Minibinder variants against bacterial COQ7

The target was the bacterial ubiquinone biosynthesis protein COQ7.

Target sequence: MNTATLKSASELPSHLAGEMRSNHAGETGAVWIYKGVLALSRDAEIRAFAGHHLETEQSHLGFFEDWLTSREKSLLLPLWRLSGFVLGAVSAIGGRNWVYGSIEAVETFVVKHYESQYAALEAYGDATLTAAIHRFCSDEADHRDEAGGEAKRQSVLLKAWCWVVGFGSEQAVKIARRI

Starting binder sequence: QSLRDLLIDALEAAGDNTAEADAITAYAVPVDSIQNLFPGSDAARAAERRLRRFLRGFIRRKRGDDDDQ

Computed backbone of the complex, before any changes:
């Protein structure tokens, strides 16, 4: 029986190539969100949260970095790094509820984005890739739930910010699927 | 030629010039957003045509400069 191995990204059908490009862009952004939080937050609990999850996101990013060539990645990575850093930094300036609210908003979208790929991954049939994406989705759901458990009362301004963060994450993924 | 391939060609033509690369990507983002929000619309098609014209013109200028003997 032939065991599944990770196929080259060059073999991906067009729609999965776009999804993997968006996944790499998203993990890049997530790394830089936590770096932005760590740059400005002095709260020990927030710093422990961000540092722990930065390690997880760096592991996810490492999977795509080892697998994807430069032409298979988003053309807009500097934008994703900058946007991520700014999102994290602004959230840290806003304080505890802003950090946890922003992370919950981002991770809520990321989980949906990963879950939306499962049918195409199953049809493609690379068990190694499918298992990796399921594991990453599970990790992001844990991050979402952890942040959500810490997020408390949200002002109207914070609710508007979290909506912008979620909407922006959705638009960034749509762009990264194509460029 | 796909829009993405044309963008790659333009970015390669820009080389190490970060101002040019930033201008190309800054133009590409709103065009992509219009195509996303209003797929198949006249506005989306017009925006793509304008971007393609810009990119091809940019590439010709850079390659013409490189081809000068």
């Amino acid at each position: 029986m032939n065991t599944a191995t990770l196929k080259s990204a060059s073999e991906l059908p067009s729609h999965l190539a776009g999804e993997m490009r968006s996944n790499h862009a998203g993990e890049t952004g997530a790394v830089w969100i936590y770096k932005g939080v760590l740059a400005l937050s002095r709260d020990a609990e927030i710093r422990a949260f961000a540092g722990h999850h930065l390690e997880t996101e760096q592991s996810h990013l490492g999977f795509f970095e080892d697998w994807l060539t430069s032409r298979e990645k988003s053309l807009l990575l500097p934008l994703w790094r900058l946007s991520g850093f700014v999102l994290g930094a602004v959230s840290a300036i806003g304080g505890r509820n802003w950090v946890y609210g922003s992370i919950e908003a981002v991770e809520t979208f990321v989980v949906k984005h990963y879950e939306s790929q499962y049918a195409a991954l199953e049809a493609y049939g690379d068990a190694t890739l499918t298992a990796a994406i399921h594991r990453f989705c599970s990790d992001e759901a844990d991050h979402r739930d952890e942040a959500g458990g810490e997020a408390k009362r949200q002002s109207v301004l914070l609710k508007a910010w979290c909506w912008v963060v979620g909407f922006g994450s959705e638009q960034a993924v749509k762009i990264a699927r194509r460029i | 030629q796909s829009l993405r391939d044309l963008l790659i060609d333009a970015l390669e033509a820009a080389g190490d010039n970060t101002a040019e690369a930033d201008a190309i990507t800054a133009y590409a983002v709103p065009v992509d957003s219009i195509q996303n929000l209003f797929p198949g619309s006249d506005a989306a098609r017009a925006a793509e045509r304008r971007l393609r014209r810009f990119l091809r013109g940019f590439i010709r200028r850079k390659r013409g400069d490189d081809d000068d003997q």

Every structure and every effect on binding described here was computed, not measured.

1. The first step mutated the binder's Arg4 to Met. From helix 1, Arg4 hydrogen-bonded to the backbone of target Arg71 and Lys73 and lay against target Arg21, despite their shared positive charge. Computed binding went down relative to the starting design, which was retained. The variant could not be placed reliably on the target, perhaps because methionine has no side-chain donors for those hydrogen bonds.

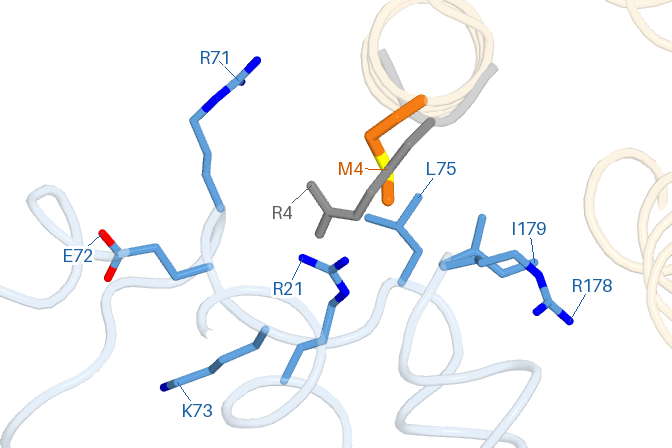
Arg4 (gray) to Met (orange), overlaid on the earlier pose, with target residues including Arg21, Arg71 and Lys73 in blue. Throughout, dashed lines are the polar contacts of just the one model drawn; only those that persist from model to model count as bonds in the text.

2. In binder helix 2, the mutation Asp32 to Trp replaced a residue that formed a salt bridge with target Arg178 and touched target Ile175 and Ile179. The predicted effect was negative, and the mutation was dropped. No dependable binding geometry emerged. The isoleucines offer a nonpolar surface, but the rigid indole ring may have been too bulky to fit against it.

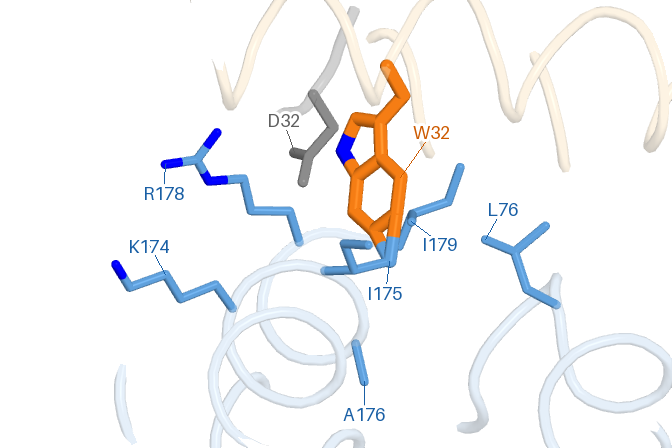
Asp32 to Trp, with target Ile175, Arg178 and Ile179.

3. This step changed Glu12 to Arg in binder helix 1, where the glutamate made a salt bridge with target Arg71. The mutation was predicted to impair binding, so the starting design stayed in place. The new contacts were uncertain, but reversing the charge plausibly turned an attraction into a repulsion.

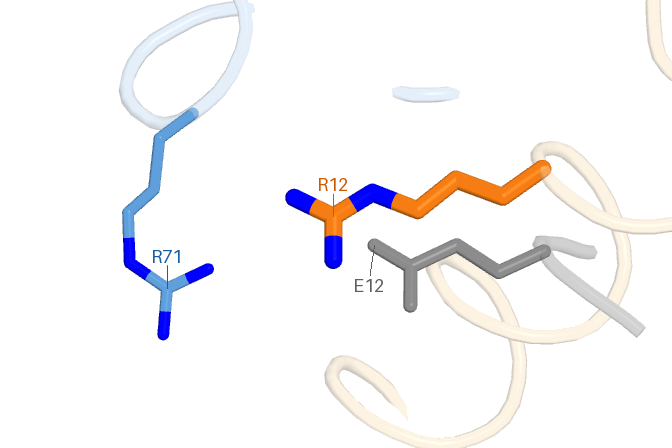
Glu12 to Arg, with target Arg71.

4. Mutating the binder's Arg4 to Leu put a branched, nonpolar side chain where arginine had reached the backbone of target Arg71 and Lys73. This was predicted to diminish binding and was not kept. The model gave no trustworthy arrangement of the pair. Like methionine, leucine cannot donate side-chain hydrogen bonds, a likely common cause.

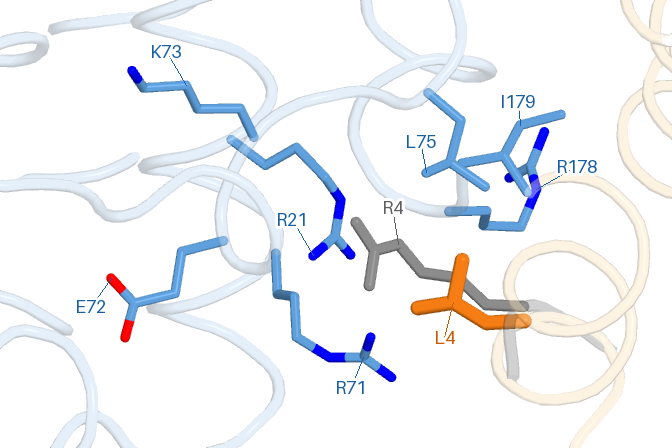
Arg4 to Leu, overlaid on the earlier pose, with target Arg21, Arg71 and Lys73.

5. The binder mutation Asp32 to Gly removed the side chain that paired with target Arg178 and rested on target Ile175 and Ile179. Computed binding went up, making this the best design so far. Gly32 hydrogen-bonded to Arg178 through its backbone, and binder Asn36 gained hydrogen bonds to the side chain and backbone of target Gln171. A carboxylate pays to shed water beside nonpolar residues, and here that cost may have outweighed the salt bridge.

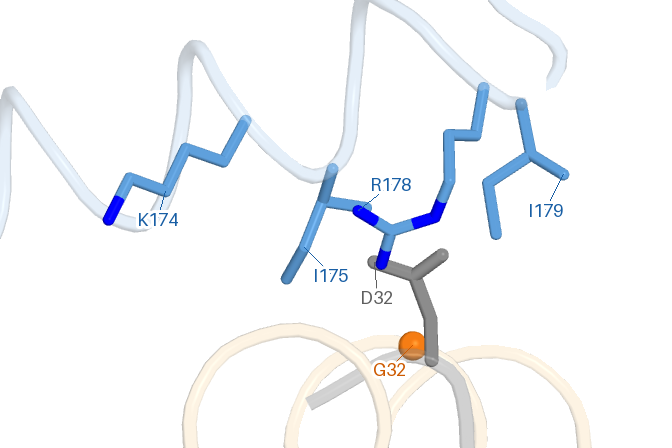
Asp32 to Gly, with target Lys174, Ile175, Arg178 and Ile179.

6. With Gly32 carried forward, the next mutation was Asn36 to Tyr in binder helix 2. The asparagine hydrogen-bonded to target Gln171 and Arg178 and leaned on target Lys174. The predicted effect was strongly negative, so Asn36 stayed. The variant's position on the target was unresolved. A compact amide can both donate and accept hydrogen bonds, and the much larger tyrosine probably could not reproduce its geometry.

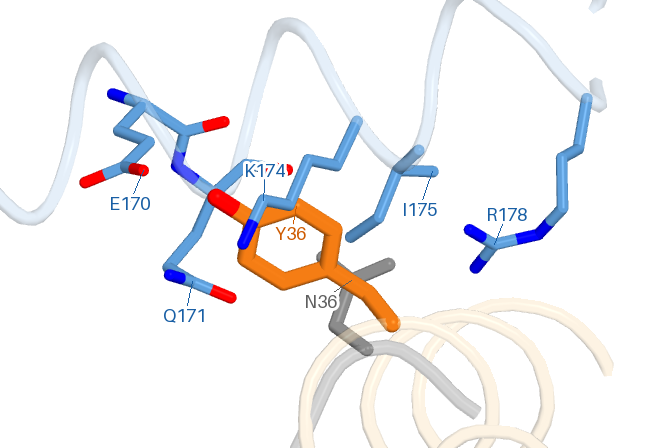
Asn36 to Tyr, overlaid on the earlier pose, with target Gln171, Lys174 and Arg178.

7. Back in binder helix 1, Asp5 to Gln altered a residue with no persistent contact with the target. Computed binding fell below that of the Gly32 design, and the mutation was set aside. There was no reliable model of the new complex, and the contacts did not explain the loss.

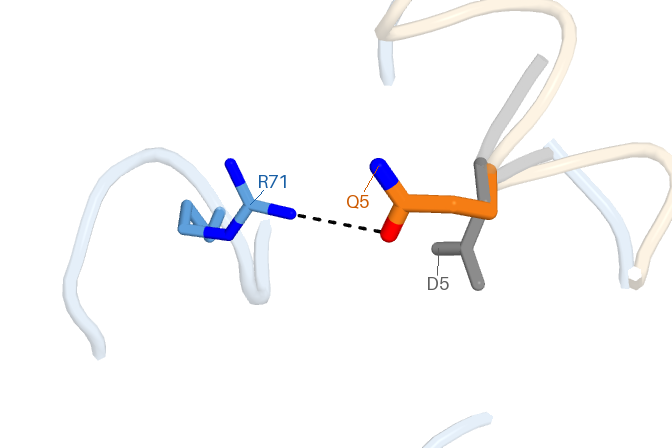
Asp5 to Gln, with target Arg71.

8. The mutation Asp5 to Tyr placed an aromatic ring at the same binder position, where aspartate had no regular partner on the target. It was predicted to impair binding, and Asp5 remained. Again the placement was uncertain and the contacts offered no explanation. Both replacements removed a negative charge, so a longer-range attraction to this arginine-rich site was one possibility.

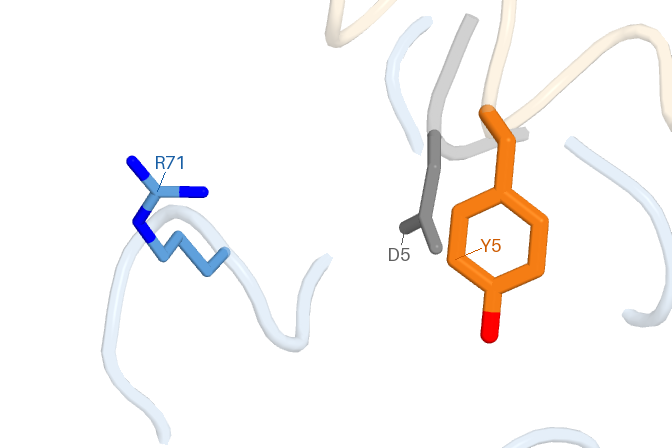
Asp5 to Tyr, with target Arg71.

9. This step mutated the binder's Arg4 to Trp. In the Gly32 design, the arginine still lay against target Arg21 and bonded to the backbone of target Arg71 and Lys73. Computed binding went down sharply, and the variant was discarded. It had no well-defined bound position. Tryptophan can donate a hydrogen bond, but its stiff ring probably could not match the reach and multiple donors of arginine.

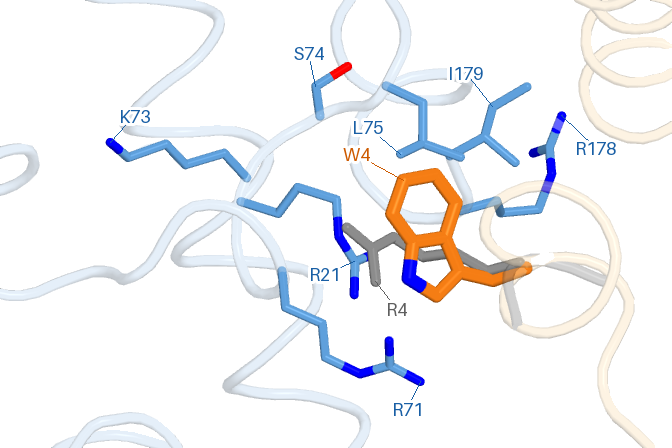
Arg4 to Trp, overlaid on the earlier pose, with target Arg21, Arg71 and Lys73.

10. In binder helix 1, Ile8 to Asp replaced a side chain that nestled against target Leu75 and Arg71. The mutation was predicted to diminish binding greatly, so Ile8 was kept. No contacts could be assigned with confidence. Although aspartate might in principle pair with Arg71, it likely removed nonpolar cover from Leu75 and put a charge beside it.

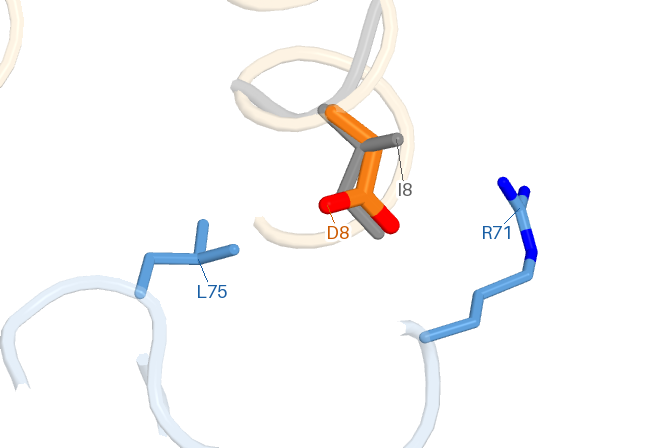
Ile8 to Asp, overlaid on the earlier pose, with target Arg71 and Leu75.

11. Changing the binder's Arg4 to Asn substituted a short, neutral amide for the group bonded to the backbone of target Arg71 and Lys73. The predicted effect was negative and large, leaving the Gly32 design as the best design so far. The binder found no convincing placement. Polarity alone seemed insufficient, presumably because asparagine was too short to reach that backbone.

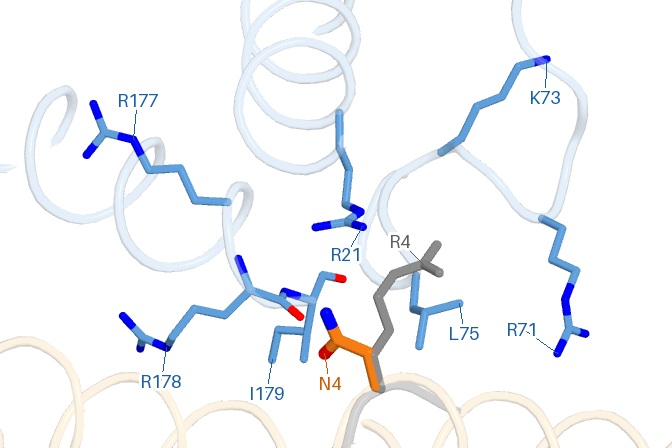
Arg4 to Asn, overlaid on the earlier pose, with target Arg21, Arg71 and Lys73.

12. In binder helix 2, Thr25 to Arg lengthened a side chain that touched target Leu76. This was predicted to boost binding, and Arg25 joined Gly32 in the best design so far. The arginine kept the Leu76 contact, reached target Pro78 and hydrogen-bonded to the backbone of target Leu75. Binder Arg4 also came to rest on Leu75, while binder Glu12 lost its salt bridge to target Arg71 and binder Val29 lost contact with Leu76. Arginine probably suited this loop because its hydrocarbon stem could lie on nonpolar residues while its tip bonded to backbone.

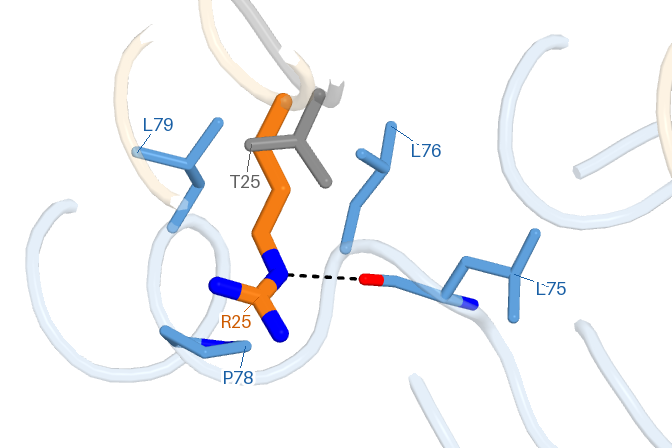
Thr25 to Arg, with target Leu75, Leu76, Pro78 and Leu79.

13. The binder mutation Gly32 to Gln added a side chain where the only contact had been a hydrogen bond from the glycine backbone to target Arg178. Computed binding went up markedly, and Gln32 was carried forward with Arg25. Glutamine preserved the backbone bond, added a side-chain hydrogen bond to Arg178 and fitted against target Ile175 and Ile179. Nearby, binder Gln35 traded its hydrogen bond to Arg178 for a packing contact. Glutamine seemed to supply the surface that glycine lacked, without the charge of aspartate or the bulk of tryptophan.

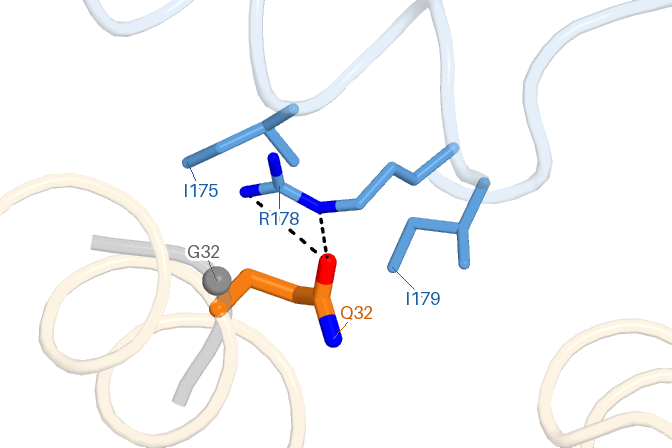
Gly32 to Gln, with target Ile175, Arg178 and Ile179.

14. Mutating the binder's Arg25 to Val shortened the side chain that spanned target Leu76 and Pro78 and bonded to the backbone of target Leu75. Against the design with Arg25 and Gln32, the predicted effect was negative, so arginine stayed. Valine touched only Leu76, as threonine had. Binder Val29 regained its Leu76 contact, and binder Gln35 no longer rested on target Arg178. Both short residues ranked below arginine, suggesting that reach and the backbone bond mattered here.

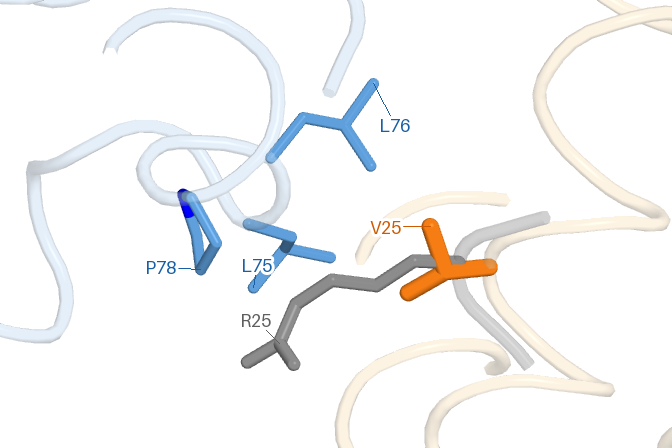
Arg25 to Val, with target Leu75, Leu76 and Pro78.

15. This step changed Leu7 to Gln in binder helix 1, where the leucine contacted both Leu75 and Ile179 of the target. The mutation was predicted to impair binding severely and was rejected. How the variant would sit on the target remained unclear. Leucine had linked nonpolar residues from separate stretches of the target chain, and a polar amide was probably a poor fit between them.

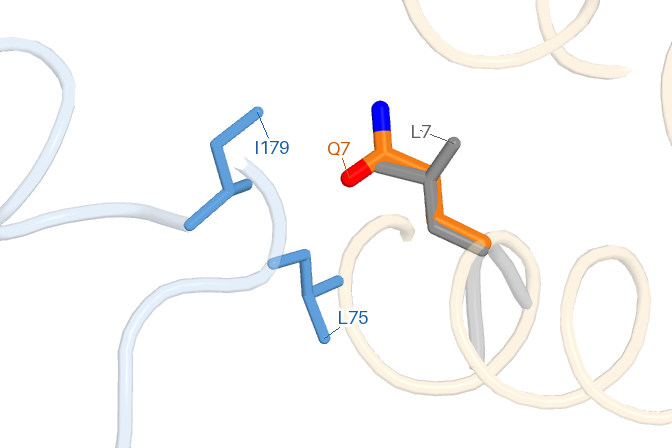
Leu7 to Gln, overlaid on the earlier pose, with target Leu75 and Ile179.

16. The binder mutation Arg4 to Ser replaced a residue that by now touched target Leu75 as well as Arg21, while still bonding to the backbone of target Arg71 and Lys73. Computed binding dropped steeply, and Arg4 was retained. No credible bound structure was obtained. Serine was likely too small to provide either the packing or the distant hydrogen bonds.

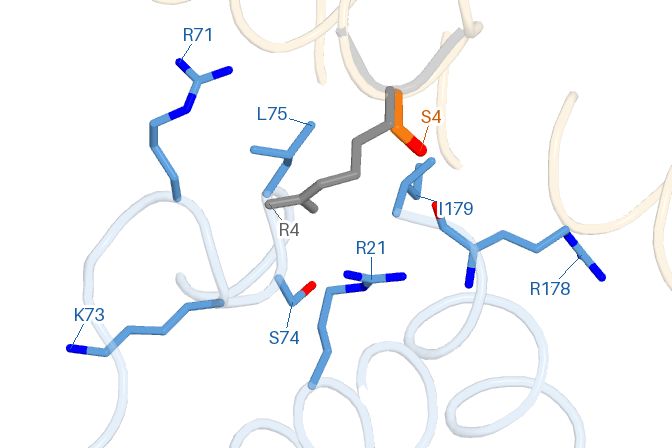
Arg4 to Ser, overlaid on the earlier pose, with target Arg21, Arg71, Lys73 and Leu75.

17. In binder helix 1, Leu11 to Ala trimmed a side chain that lay against target Leu75. This was predicted to diminish binding, so Leu11 stayed. Alanine made no lasting contact with the target. Binder Arg25 shifted to pack against Leu75, giving up its backbone hydrogen bond and its contacts with target Leu76 and Pro78. Binder Val29 and Gln32 gained packing against target Leu76 and Arg178, respectively. The leucine may therefore have both covered Leu75 and helped to position Arg25.

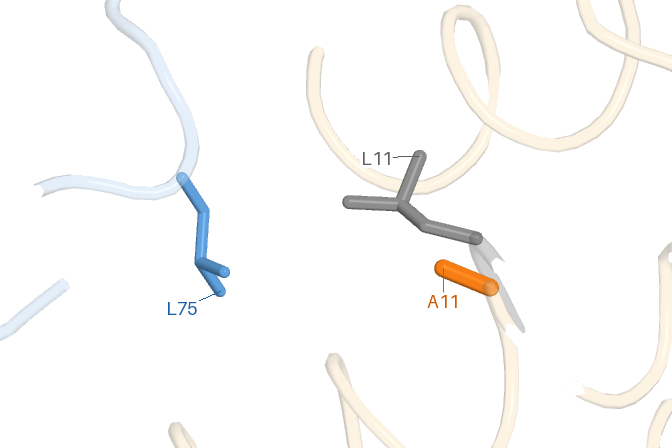
Leu11 to Ala, with target Leu75.

The best design overall came from step 13 and differed from the start by Thr25 to Arg and Asp32 to Gln. Its predicted binding was far better than that of the starting design, and its interface was modelled with confidence.

Final binder sequence: QSLRDLLIDALEAAGDNTAEADAIRAYAVPVQSIQNLFPGSDAARAAERRLRRFLRGFIRRKRGDDDDQ

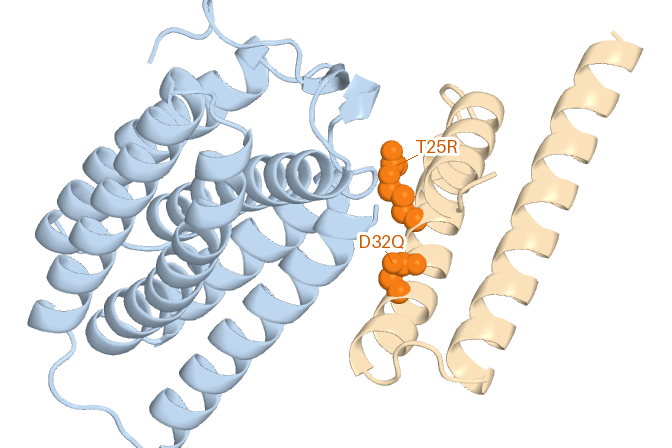
The whole final complex, with the target in pale blue, the binder in pale orange and the changed side chains, Arg25 and Gln32, as orange spheres.

On binder helix 1, the predictions favored sizeable nonpolar side chains around target Leu75, supplied by Leu7, Ile8 and Leu11, with Leu7 also reaching target Ile179. At position 4 they favored arginine over every alternative tried, despite the nearby target Arg21, probably for its hydrogen bonds to the backbone of target Arg71 and Lys73.

On binder helix 2, they favored side chains that combined packing with hydrogen bonding. These were a long arginine at position 25 for the target loop from Leu75 to Pro78, a neutral glutamine at 32 for target Ile175, Arg178 and Ile179, and a compact asparagine at 36 for target Gln171, Lys174 and Arg178. Binder Gln35 also touched Arg178, but was never varied.

The predictions disfavored polar, charged or truncated residues in the cluster around target Leu75, short side chains at binder position 25 and bulky aromatics at 32 and 36. Charge had to be judged position by position: the binder's Asp5 and Glu12 outranked their replacements, though neither made a steady contact in the final complex, whereas Asp32 ranked below both glycine and glutamine despite its salt bridge.